The site on this PqqD family protein from Azospirillum poses an awkward chemical problem: its hydrophobic side chains lie among many aspartates and glutamates. A binder has to cover the oily surface without stripping water from carboxylates that it cannot pair with.

Target sequence: MVEDRMETLTPLPHSTLLIRSDDILAAELDGETVLLKIERGAYFGLDDIGGEVWRLLETPLAAGDLYGALSGRYDADAATIESDLAPVLVEMMGEGLIRVAA

Starting antibody Fv: VH: QVQLVQSGAEVKKPGASVKVSCKASGYTFGIYSINWVRQATGQGLEWMGGMGRSSPGSGYAQKFQGRVTMTTNTAISTAYMELSSLRSEDTAVYYCVRQLGFVISPDSGYYLDPWGQGTLVTVSS VL: QSVLTQPPSASGTPGQRVTISCSGSSSNIGSSGVSWYQQLPGTAPKLLIYSNNRRPSGVPDRFSGSKSGTSASLAIGGLQSEDEADYYCAASDSSLNEPAVFGGGTRLTVL

Predicted complex (target, then binder):
Amino acid sequence: MVEDRMETLTPLPHSTLLIRSDDILAAELDGETVLLKIERGAYFGLDDIGGEVWRLLETPLAAGDLYGALSGRYDADAATIESDLAPVLVEMMGEGLIRVAA
Amino acid sequence: QVQLVQSGAEVKKPGASVKVSCKASGYTFGIYSINWVRQATGQGLEWMGGMGRSSPGSGYAQKFQGRVTMTTNTAISTAYMELSSLRSEDTAVYYCVRQLGFVISPDSGYYLDPWGQGTLVTVSS
Amino acid sequence: QSVLTQPPSASGTPGQRVTISCSGSSSNIGSSGVSWYQQLPGTAPKLLIYSNNRRPSGVPDRFSGSKSGTSASLAIGGLQSEDEADYYCAASDSSLNEPAVFGGGTRLTVL
Repeated sequence: MVEDRMETLTPLPHSTLLIRSDDILAAELDGETVLLKIERGAYFGLDDIGGEVWRLLETPLAAGDLYGALSGRYDADAATIESDLAPVLVEMMGEGLIRVAA
Repeated sequence: QVQLVQSGAEVKKPGASVKVSCKASGYTFGIYSINWVRQATGQGLEWMGGMGRSSPGSGYAQKFQGRVTMTTNTAISTAYMELSSLRSEDTAVYYCVRQLGFVISPDSGYYLDPWGQGTLVTVSS
Repeated sequence: QSVLTQPPSASGTPGQRVTISCSGSSSNIGSSGVSWYQQLPGTAPKLLIYSNNRRPSGVPDRFSGSKSGTSASLAIGGLQSEDEADYYCAASDSSLNEPAVFGGGTRLTVL
């Protein structure tokens, strides 16, 4: 039985550098972000918040700075943003769309 | 804890409109979409539409296009669903629900959590 | 008629393992992670499984999900009387452009 390890694991340190994964083509179609992982030929669709995270990571960004950018946009504190965004980041990492820089 | 609290039950005549409210708490309201799902008595779940997609108002199921309007008031963390030209077959429990997940792939998808408590709308002829 | 196909009913006795199937197509289950919802009598649905096989916090590990091709399955091990409920599968559908299309539901009876 797979153990329940939902996105409640240890939060990323705010200094953690997040980057887009390599070999991904991006397009916008009617305001939606669609990604293609070149090596696997796999397509991914992004929701509005996933697309915003993707756009913010056009250049590498520390996790704290990502939360800060979204905090300003949604007029919410960064701790609340961090909590709300955690499952989203885990999904993007699990699909190999973004990663922690080495 | 995240909660969605809906307005109370409604009784309507055919041809009328109904507007159901859904107040969210415990998360950043605008960051995730609120969807609306209905369930007629003894029947299954039916997705009606959602807000927070790429285009405002473009996220309605085809069956409800032209009859449904979904709006939000971010200042009070509240979503609304208005259904017009009501018919007896619109009698159902209407749920608001938060959409989570934002990657669509064979291994990831949208999912709905939490659900509001539901609002019974009865259309009697 | 629902976009995804589930058996209308299922049954088991306490302690047994029960599976509930969900059949779709390449435009939904084949291309989108599947979620499952439990609806106890008189209550709102509750998320049980997401992204095919993941459990949210608070869902017992006797609930598990799987997918093969365009079919998904919910398994309930160690069946208990409180598992008597309606169960719905869901996936996004690219041909309908809907983030959630549902199965017709399966009523599970615990004998």

Every structure and binding effect described here was predicted by computation, and none was measured. Numbering is sequential along each chain; binder residues are marked VH or VL, and unmarked residues belong to the target.

At the start, CDR-H3 ran along target Gly45 and Asp47 through backbone hydrogen bonds, with VH Val103 against Phe44, Met92, Glu95 and Leu97. CDR-H1 met Ile49, Tyr74 and Asp84, CDR-H2 reached Asp48, and CDR-L2 lay by the target's N-terminal loop. This design was the first running best.

## Round 1: VL S57M

With VL S57M introduced, predicted binding stayed about the same. In CDR-L2, serine had only grazed target Met6, whereas methionine rested against it. That peripheral contact apparently added little, and the mutation was not kept.

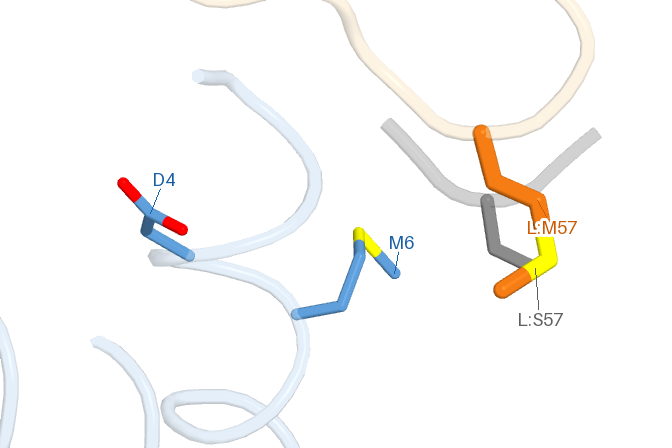
VL S57M near target Asp4 and Met6, with the old side chain gray, the new one orange and target residues blue. Dashes in these pictures mark polar contacts in a single prediction; the description keeps to bonds found in a majority of the models.

## Round 2: VH I31V, VH S54G and VL P56K

The variant with VH I31V, VH S54G and VL P56K was predicted to bind far less strongly than the running best. VH Ile31 had packed against Ile49 and Tyr74, VH Ser54 had hydrogen-bonded to Asp48 and the Gly31 backbone, and VL Pro56 had touched Met6. The variant could not be placed reliably on the target, so its contacts were unknown and no single mutation could be blamed.

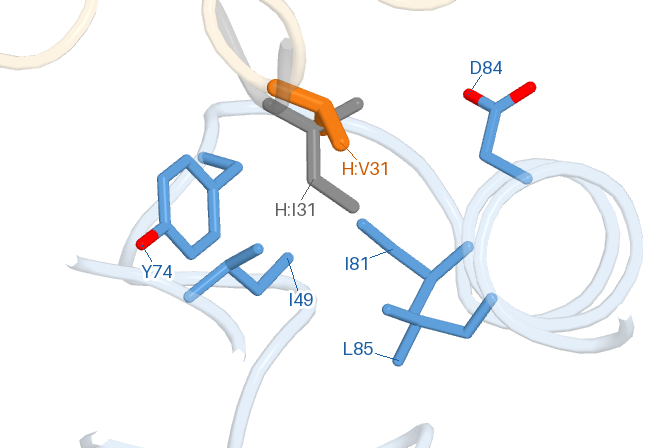
VH I31V beside target Ile49, Tyr74, Ile81, Asp84 and Leu85.

## Round 3: VL R55K

For the VL R55K variant, the modelled interface bound about as well as before. Arginine had leaned on Asp4; lysine merely brushed Met6 and Glu7. Elsewhere, VH Arg53 gained a salt bridge with Asp48 and VL Tyr50 a hydrogen bond to the Met6 backbone, perhaps offsetting the loss. The starting design stayed in place.

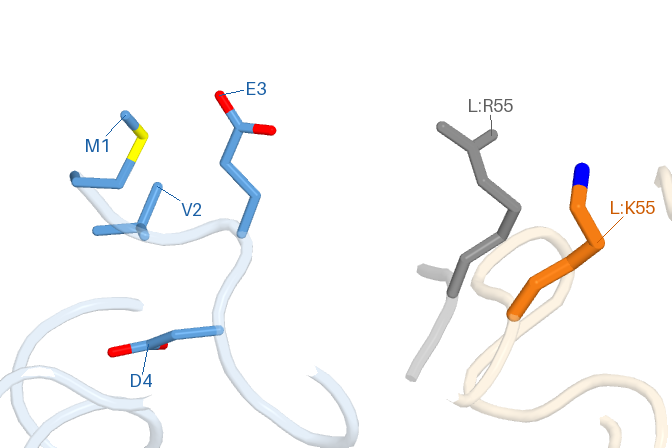
VL R55K near target Met1, Val2, Glu3 and Asp4.

## Round 4: VH G109F

Incorporating VH G109F reduced predicted affinity. Neither residue made lasting contact with the target, but VH Phe102 lost its packing on Ile49, and VH Val103 lost Met92 and Leu97. Glycine permits backbone shapes that other residues resist, so the bulky replacement may have distorted CDR-H3.

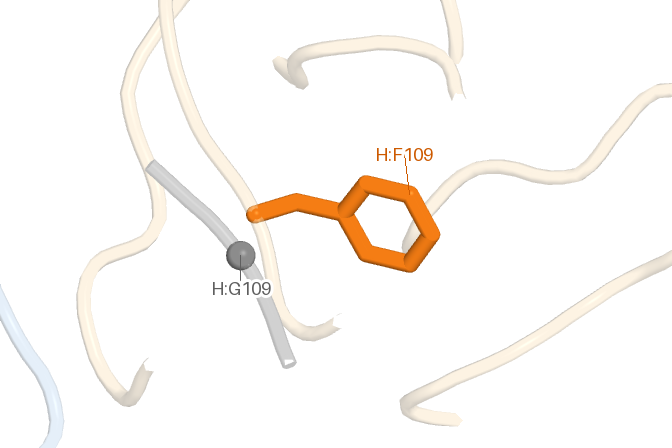
VH G109F, with no target residue close enough to draw.

## Round 5: VH P56G, VH I104K and VL S57M

When VH P56G, VH I104K and VL S57M were introduced together, predicted binding improved, giving a new running best. VH Lys104 kept isoleucine's backbone hydrogen bond with Gly45 and added a salt bridge to Glu32. VL Met57 again lay against Met6, while VH position 56 stayed clear of the target. VH Tyr110 gained a hydrogen bond to the Asp47 backbone, and VH Ser105 lost its bond to Glu95.

The salt bridge was a plausible contributor, especially as VL S57M alone had done little, but the lysine was never tested separately.

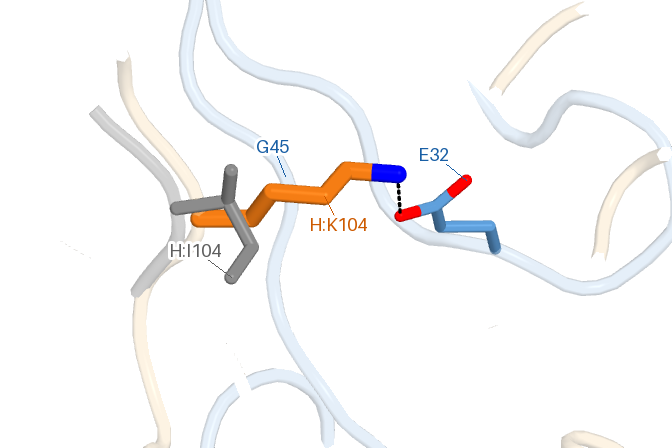
VH I104K beside target Glu32 and Gly45.

## Round 6: VL P56V

The VL P56V variant was computed to bind about as strongly as the running best. By now this proline had no persistent target contact, and valine made none either. A backbone hydrogen bond from VH Val103 to Glu91 appeared without evident benefit, and proline was retained.

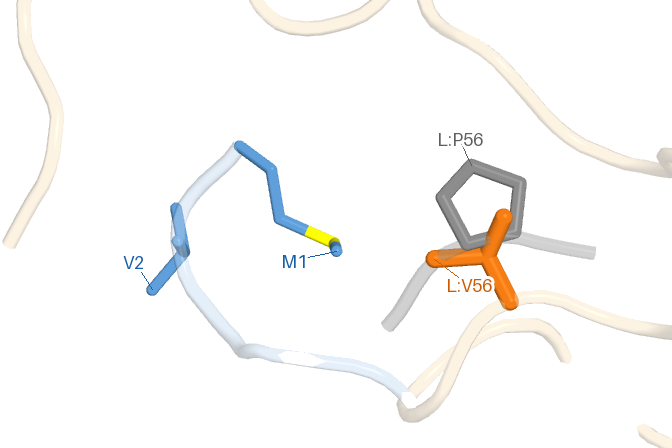
VL P56V near target Met1 and Val2.

## Round 7: VH Y110G

For the VH Y110G variant, the interface was predicted to bind worse. Tyrosine had packed on Asp47 and hydrogen-bonded to the backbone of Leu46 and Asp47. Glycine gave up all of this, which probably explained the decline. A tyrosine can both cover surface with its ring and satisfy polar groups with its hydroxyl.

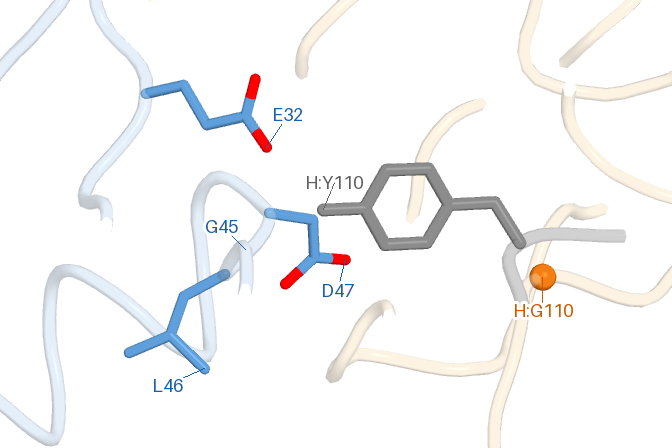
VH Y110G beside target Glu32, Gly45, Leu46 and Asp47.

## Round 8: VH S108D

Incorporating VH S108D sharply reduced predicted affinity. Serine had by then been only lightly touching Glu91 and Glu95, and aspartate put a negative charge beside those carboxylates. Repulsion was the likely reason the binder shifted, with VH Tyr32 leaving Ile49, VH Val103 leaving Leu46, and VH Tyr110 losing its bond to the Asp47 backbone.

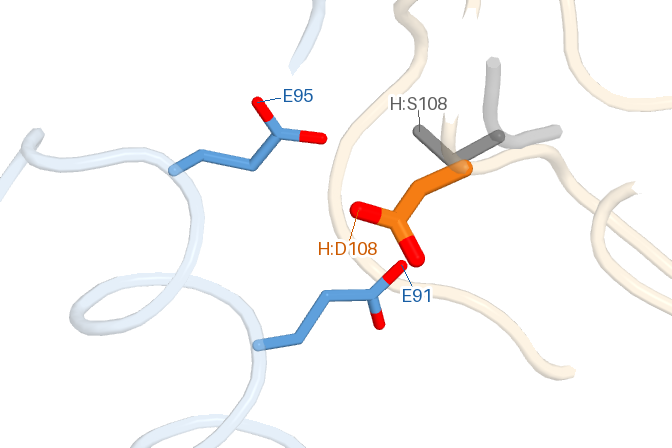
VH S108D beside target Glu91 and Glu95.

## Round 9: VH V103L

Once VH V103L was introduced, predicted binding weakened. Valine had nestled among Phe44, Leu46, Glu91, Met92, Glu95 and Leu97; leucine kept the others but lost Phe44. The binder also moved, pulling VH Tyr32 off Ile49 and VH Phe102 off Pro87. This suggested a snug pocket where shape mattered more than extra hydrophobic bulk.

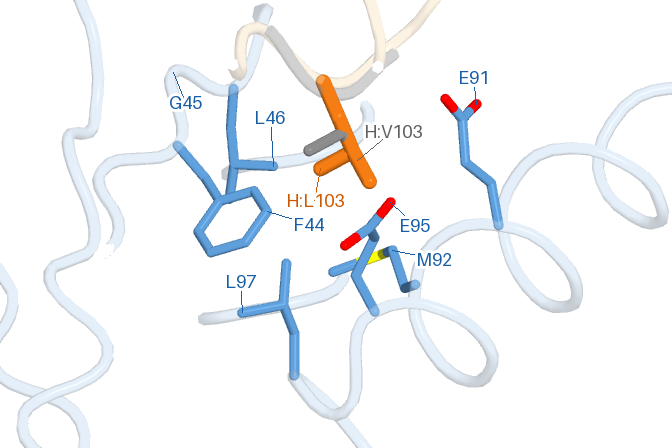
VH V103L among target Phe44, Leu46, Glu91, Met92, Glu95 and Leu97.

## Round 10: VH S108R

The VH S108R variant was predicted to bind far more strongly than the running best, and replaced it. Where serine had scarcely reached the target, arginine lay along Glu91 and Glu95 and formed salt bridges with Glu7 and Glu95. VL Arg54 also paired with Glu7, and the VH Val103 backbone bonded to Glu91. The long cation seemed to link acids from the target's helix and N-terminal loop.

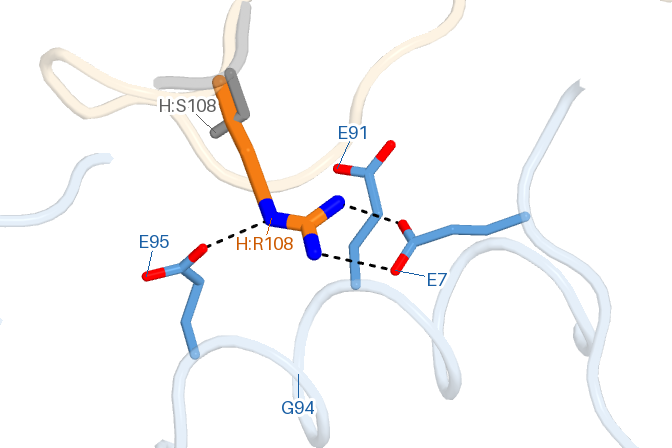
VH S108R near target Glu7, Glu91, Gly94 and Glu95.

## Round 11: VH R108K

For the VH R108K variant, the computed interface bound far worse. Lysine still lay along Glu91 and Glu95, but its salt bridge went to Glu91 instead of Glu7 and Glu95. VL Arg54 lost Glu7, and the backbones of VH Phe102 and VH Val103 lost their bonds to Glu91. Positive charge alone was evidently insufficient: arginine's broad guanidinium group can probably span carboxylates that lysine's compact amine cannot.

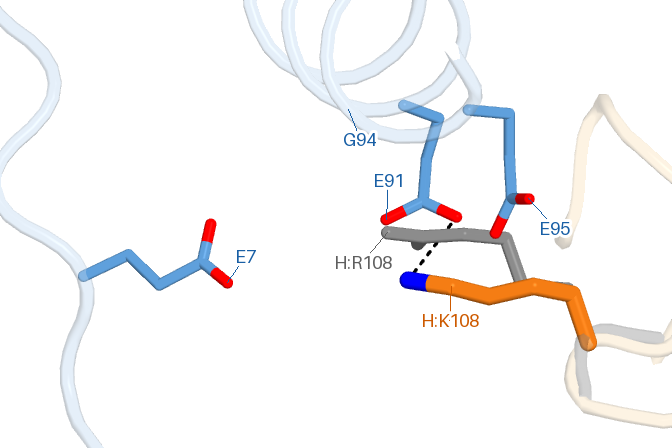
VH R108K near target Glu7, Glu91, Gly94 and Glu95.

## Round 12: VH I31Y

Incorporating VH I31Y lowered predicted affinity. Tyrosine kept isoleucine's contact with Ile49 but left Tyr74, reaching Asp84, Leu85 and Val88 and hydrogen-bonding to the target backbone. Meanwhile VH Thr28 lost its backbone bond to Asp84, and VH Tyr32 lost Ile49. The larger ring seemed to win contacts at its neighbors' expense.

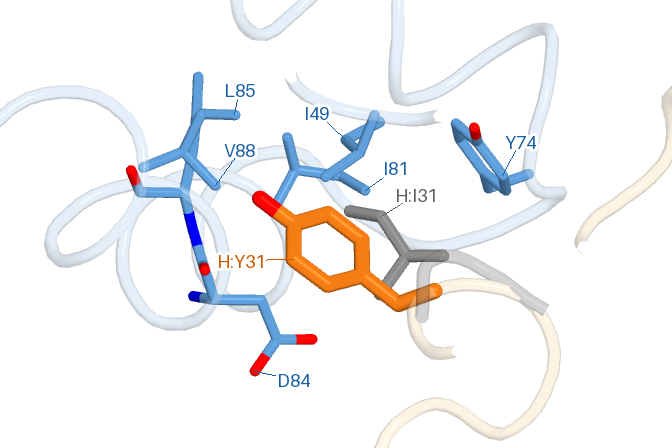
VH I31Y among target Ile49, Tyr74, Ile81, Asp84, Leu85 and Val88.

## Round 13: VH F29H, VH Y32F and VH V103I

With VH F29H, Y32F and V103I introduced, predicted binding weakened greatly. VH His29 just brushed Ala76, where phenylalanine had made no regular contact. VH Phe32, lacking the hydroxyl, lost the bond to the Asp84 backbone as well as the packing on Ile49. VH Ile103 lost Leu46 and the backbone bond to Glu91, and VH Thr28 stopped hydrogen-bonding to Asp84. Both CDR-H1 and CDR-H3 were disturbed, so the damage could not be assigned to one mutation.

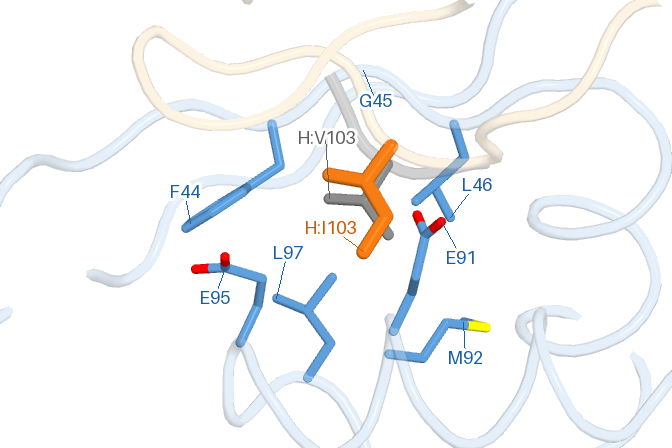
VH V103I among target Phe44, Leu46, Glu91, Met92, Glu95 and Leu97.

## Round 14: VH G56D

The VH G56D variant was expected to bind about as strongly as the running best. Neither residue engaged the target, which may be why an added negative charge was tolerated here. VH Ser54 lost a backbone bond to Asp48 and VL Tyr50 left Met6, at no apparent cost. Glycine stayed.

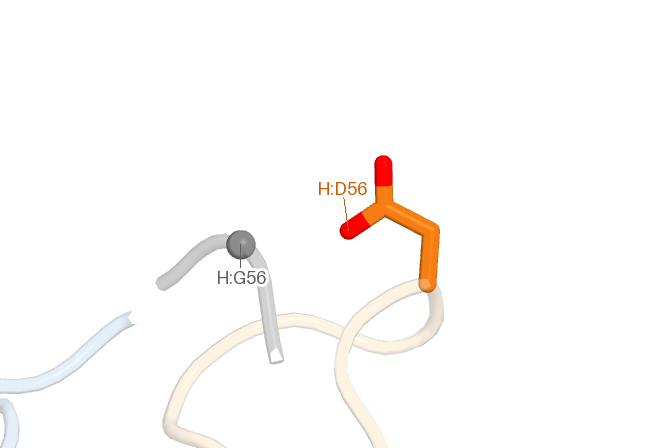
VH G56D, with the old binder laid onto the new pose and no target residue close enough to draw.

## Round 15: VH F102S

For the VH F102S variant, the predicted interface bound better, and it became the running best. Phenylalanine had covered Asp47, Ile49, Pro87, Val88 and Glu91. Serine kept only Val88 of that packing, but preserved the backbone bonds to Asp47 and Glu91 and added a hydrogen bond to Asp47. VH Tyr32 settled onto Val88 and VH Thr28 onto Tyr74, although VH Val103 lost Leu46. The small hydroxyl side chain may have satisfied the aspartate while making room for CDR-H1.

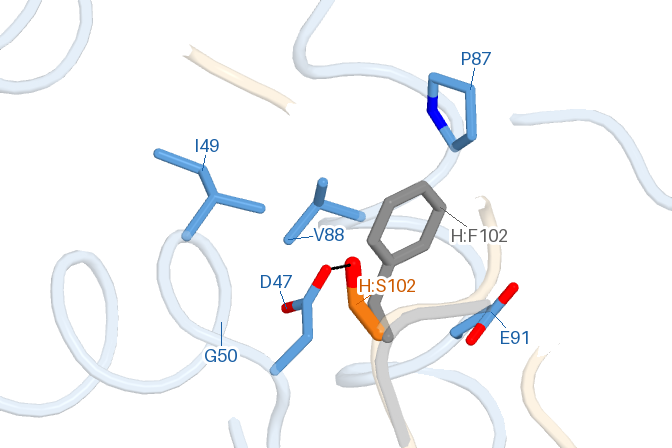
VH F102S near target Asp47, Ile49, Gly50, Pro87, Val88 and Glu91.

## Round 16: VH S102Y, VH S105A and VH Y110H

Incorporating VH S102Y, S105A and Y110H greatly reduced predicted affinity. VH Tyr102 restored broad aromatic packing but lost serine's hydrogen bonds with Asp47. VH Ala105 touched Phe44, as serine had. VH His110 hardly reached Asp47 and gave up tyrosine's bonds to Glu32 and the Asp47 backbone. VH Arg108 and VL Arg54 also lost Glu7. The losses around Asp47 echoed rounds 7 and 15, though the mutations' separate effects were unresolved.

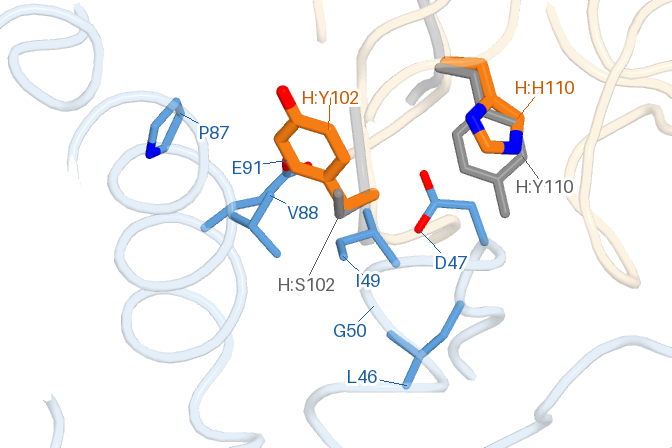
VH S102Y and Y110H near target Leu46, Asp47, Ile49, Gly50, Pro87, Val88 and Glu91.

## What the target wants from a binder

The best design overall came from round 15 and carried VH P56G, F102S, I104K and S108R, with VL S57M. It was predicted to bind far better than the start, through a confidently modelled interface.

Final sequence: VH: QVQLVQSGAEVKKPGASVKVSCKASGYTFGIYSINWVRQATGQGLEWMGGMGRSSGGSGYAQKFQGRVTMTTNTAISTAYMELSSLRSEDTAVYYCVRQLGSVKSPDRGYYLDPWGQGTLVTVSS VL: QSVLTQPPSASGTPGQRVTISCSGSSSNIGSSGVSWYQQLPGTAPKLLIYSNNRRPMGVPDRFSGSKSGTSASLAIGGLQSEDEADYYCAASDSSLNEPAVFGGGTRLTVL

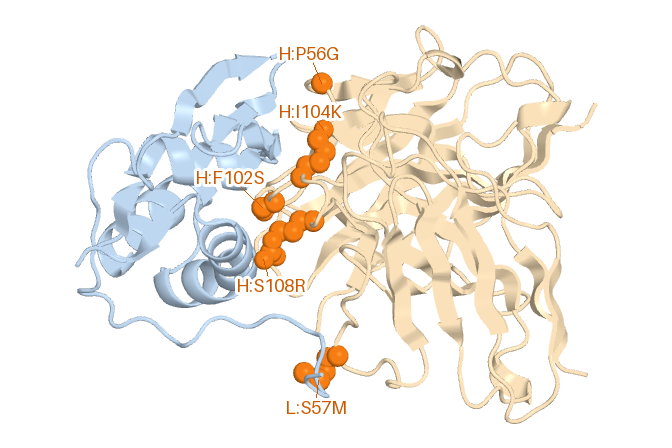
The final complex, with the target pale blue, the binder pale orange and side chains that differ from the start as orange spheres.

The predictions favored an interface carried by CDR-H3, its backbone bonded to Gly45, Asp47 and Glu91. They preferred arginine at VH 108 to bridge Glu7 and Glu95, small polar serine at VH 102 beside Asp47, compact valine at VH 103 against Phe44, Met92 and Leu97, and tyrosine at VH 110. Lysine at VH 104 paired with Glu32, although its own contribution remained uncertain. In CDR-H1, the favored designs kept VH Thr28, Ile31 and Tyr32 around Ile49, Tyr74 and Asp84.

The predictions argued against aspartate or lysine at VH 108, stripping the side chain from VH 110, and added bulk at VH 31, 103 or 109. Single mutations at VL 55 to 57 and VH 56 mattered little. Overall, the predictions favored side chains that paired precisely with the target's acids and left their neighbors room to pack.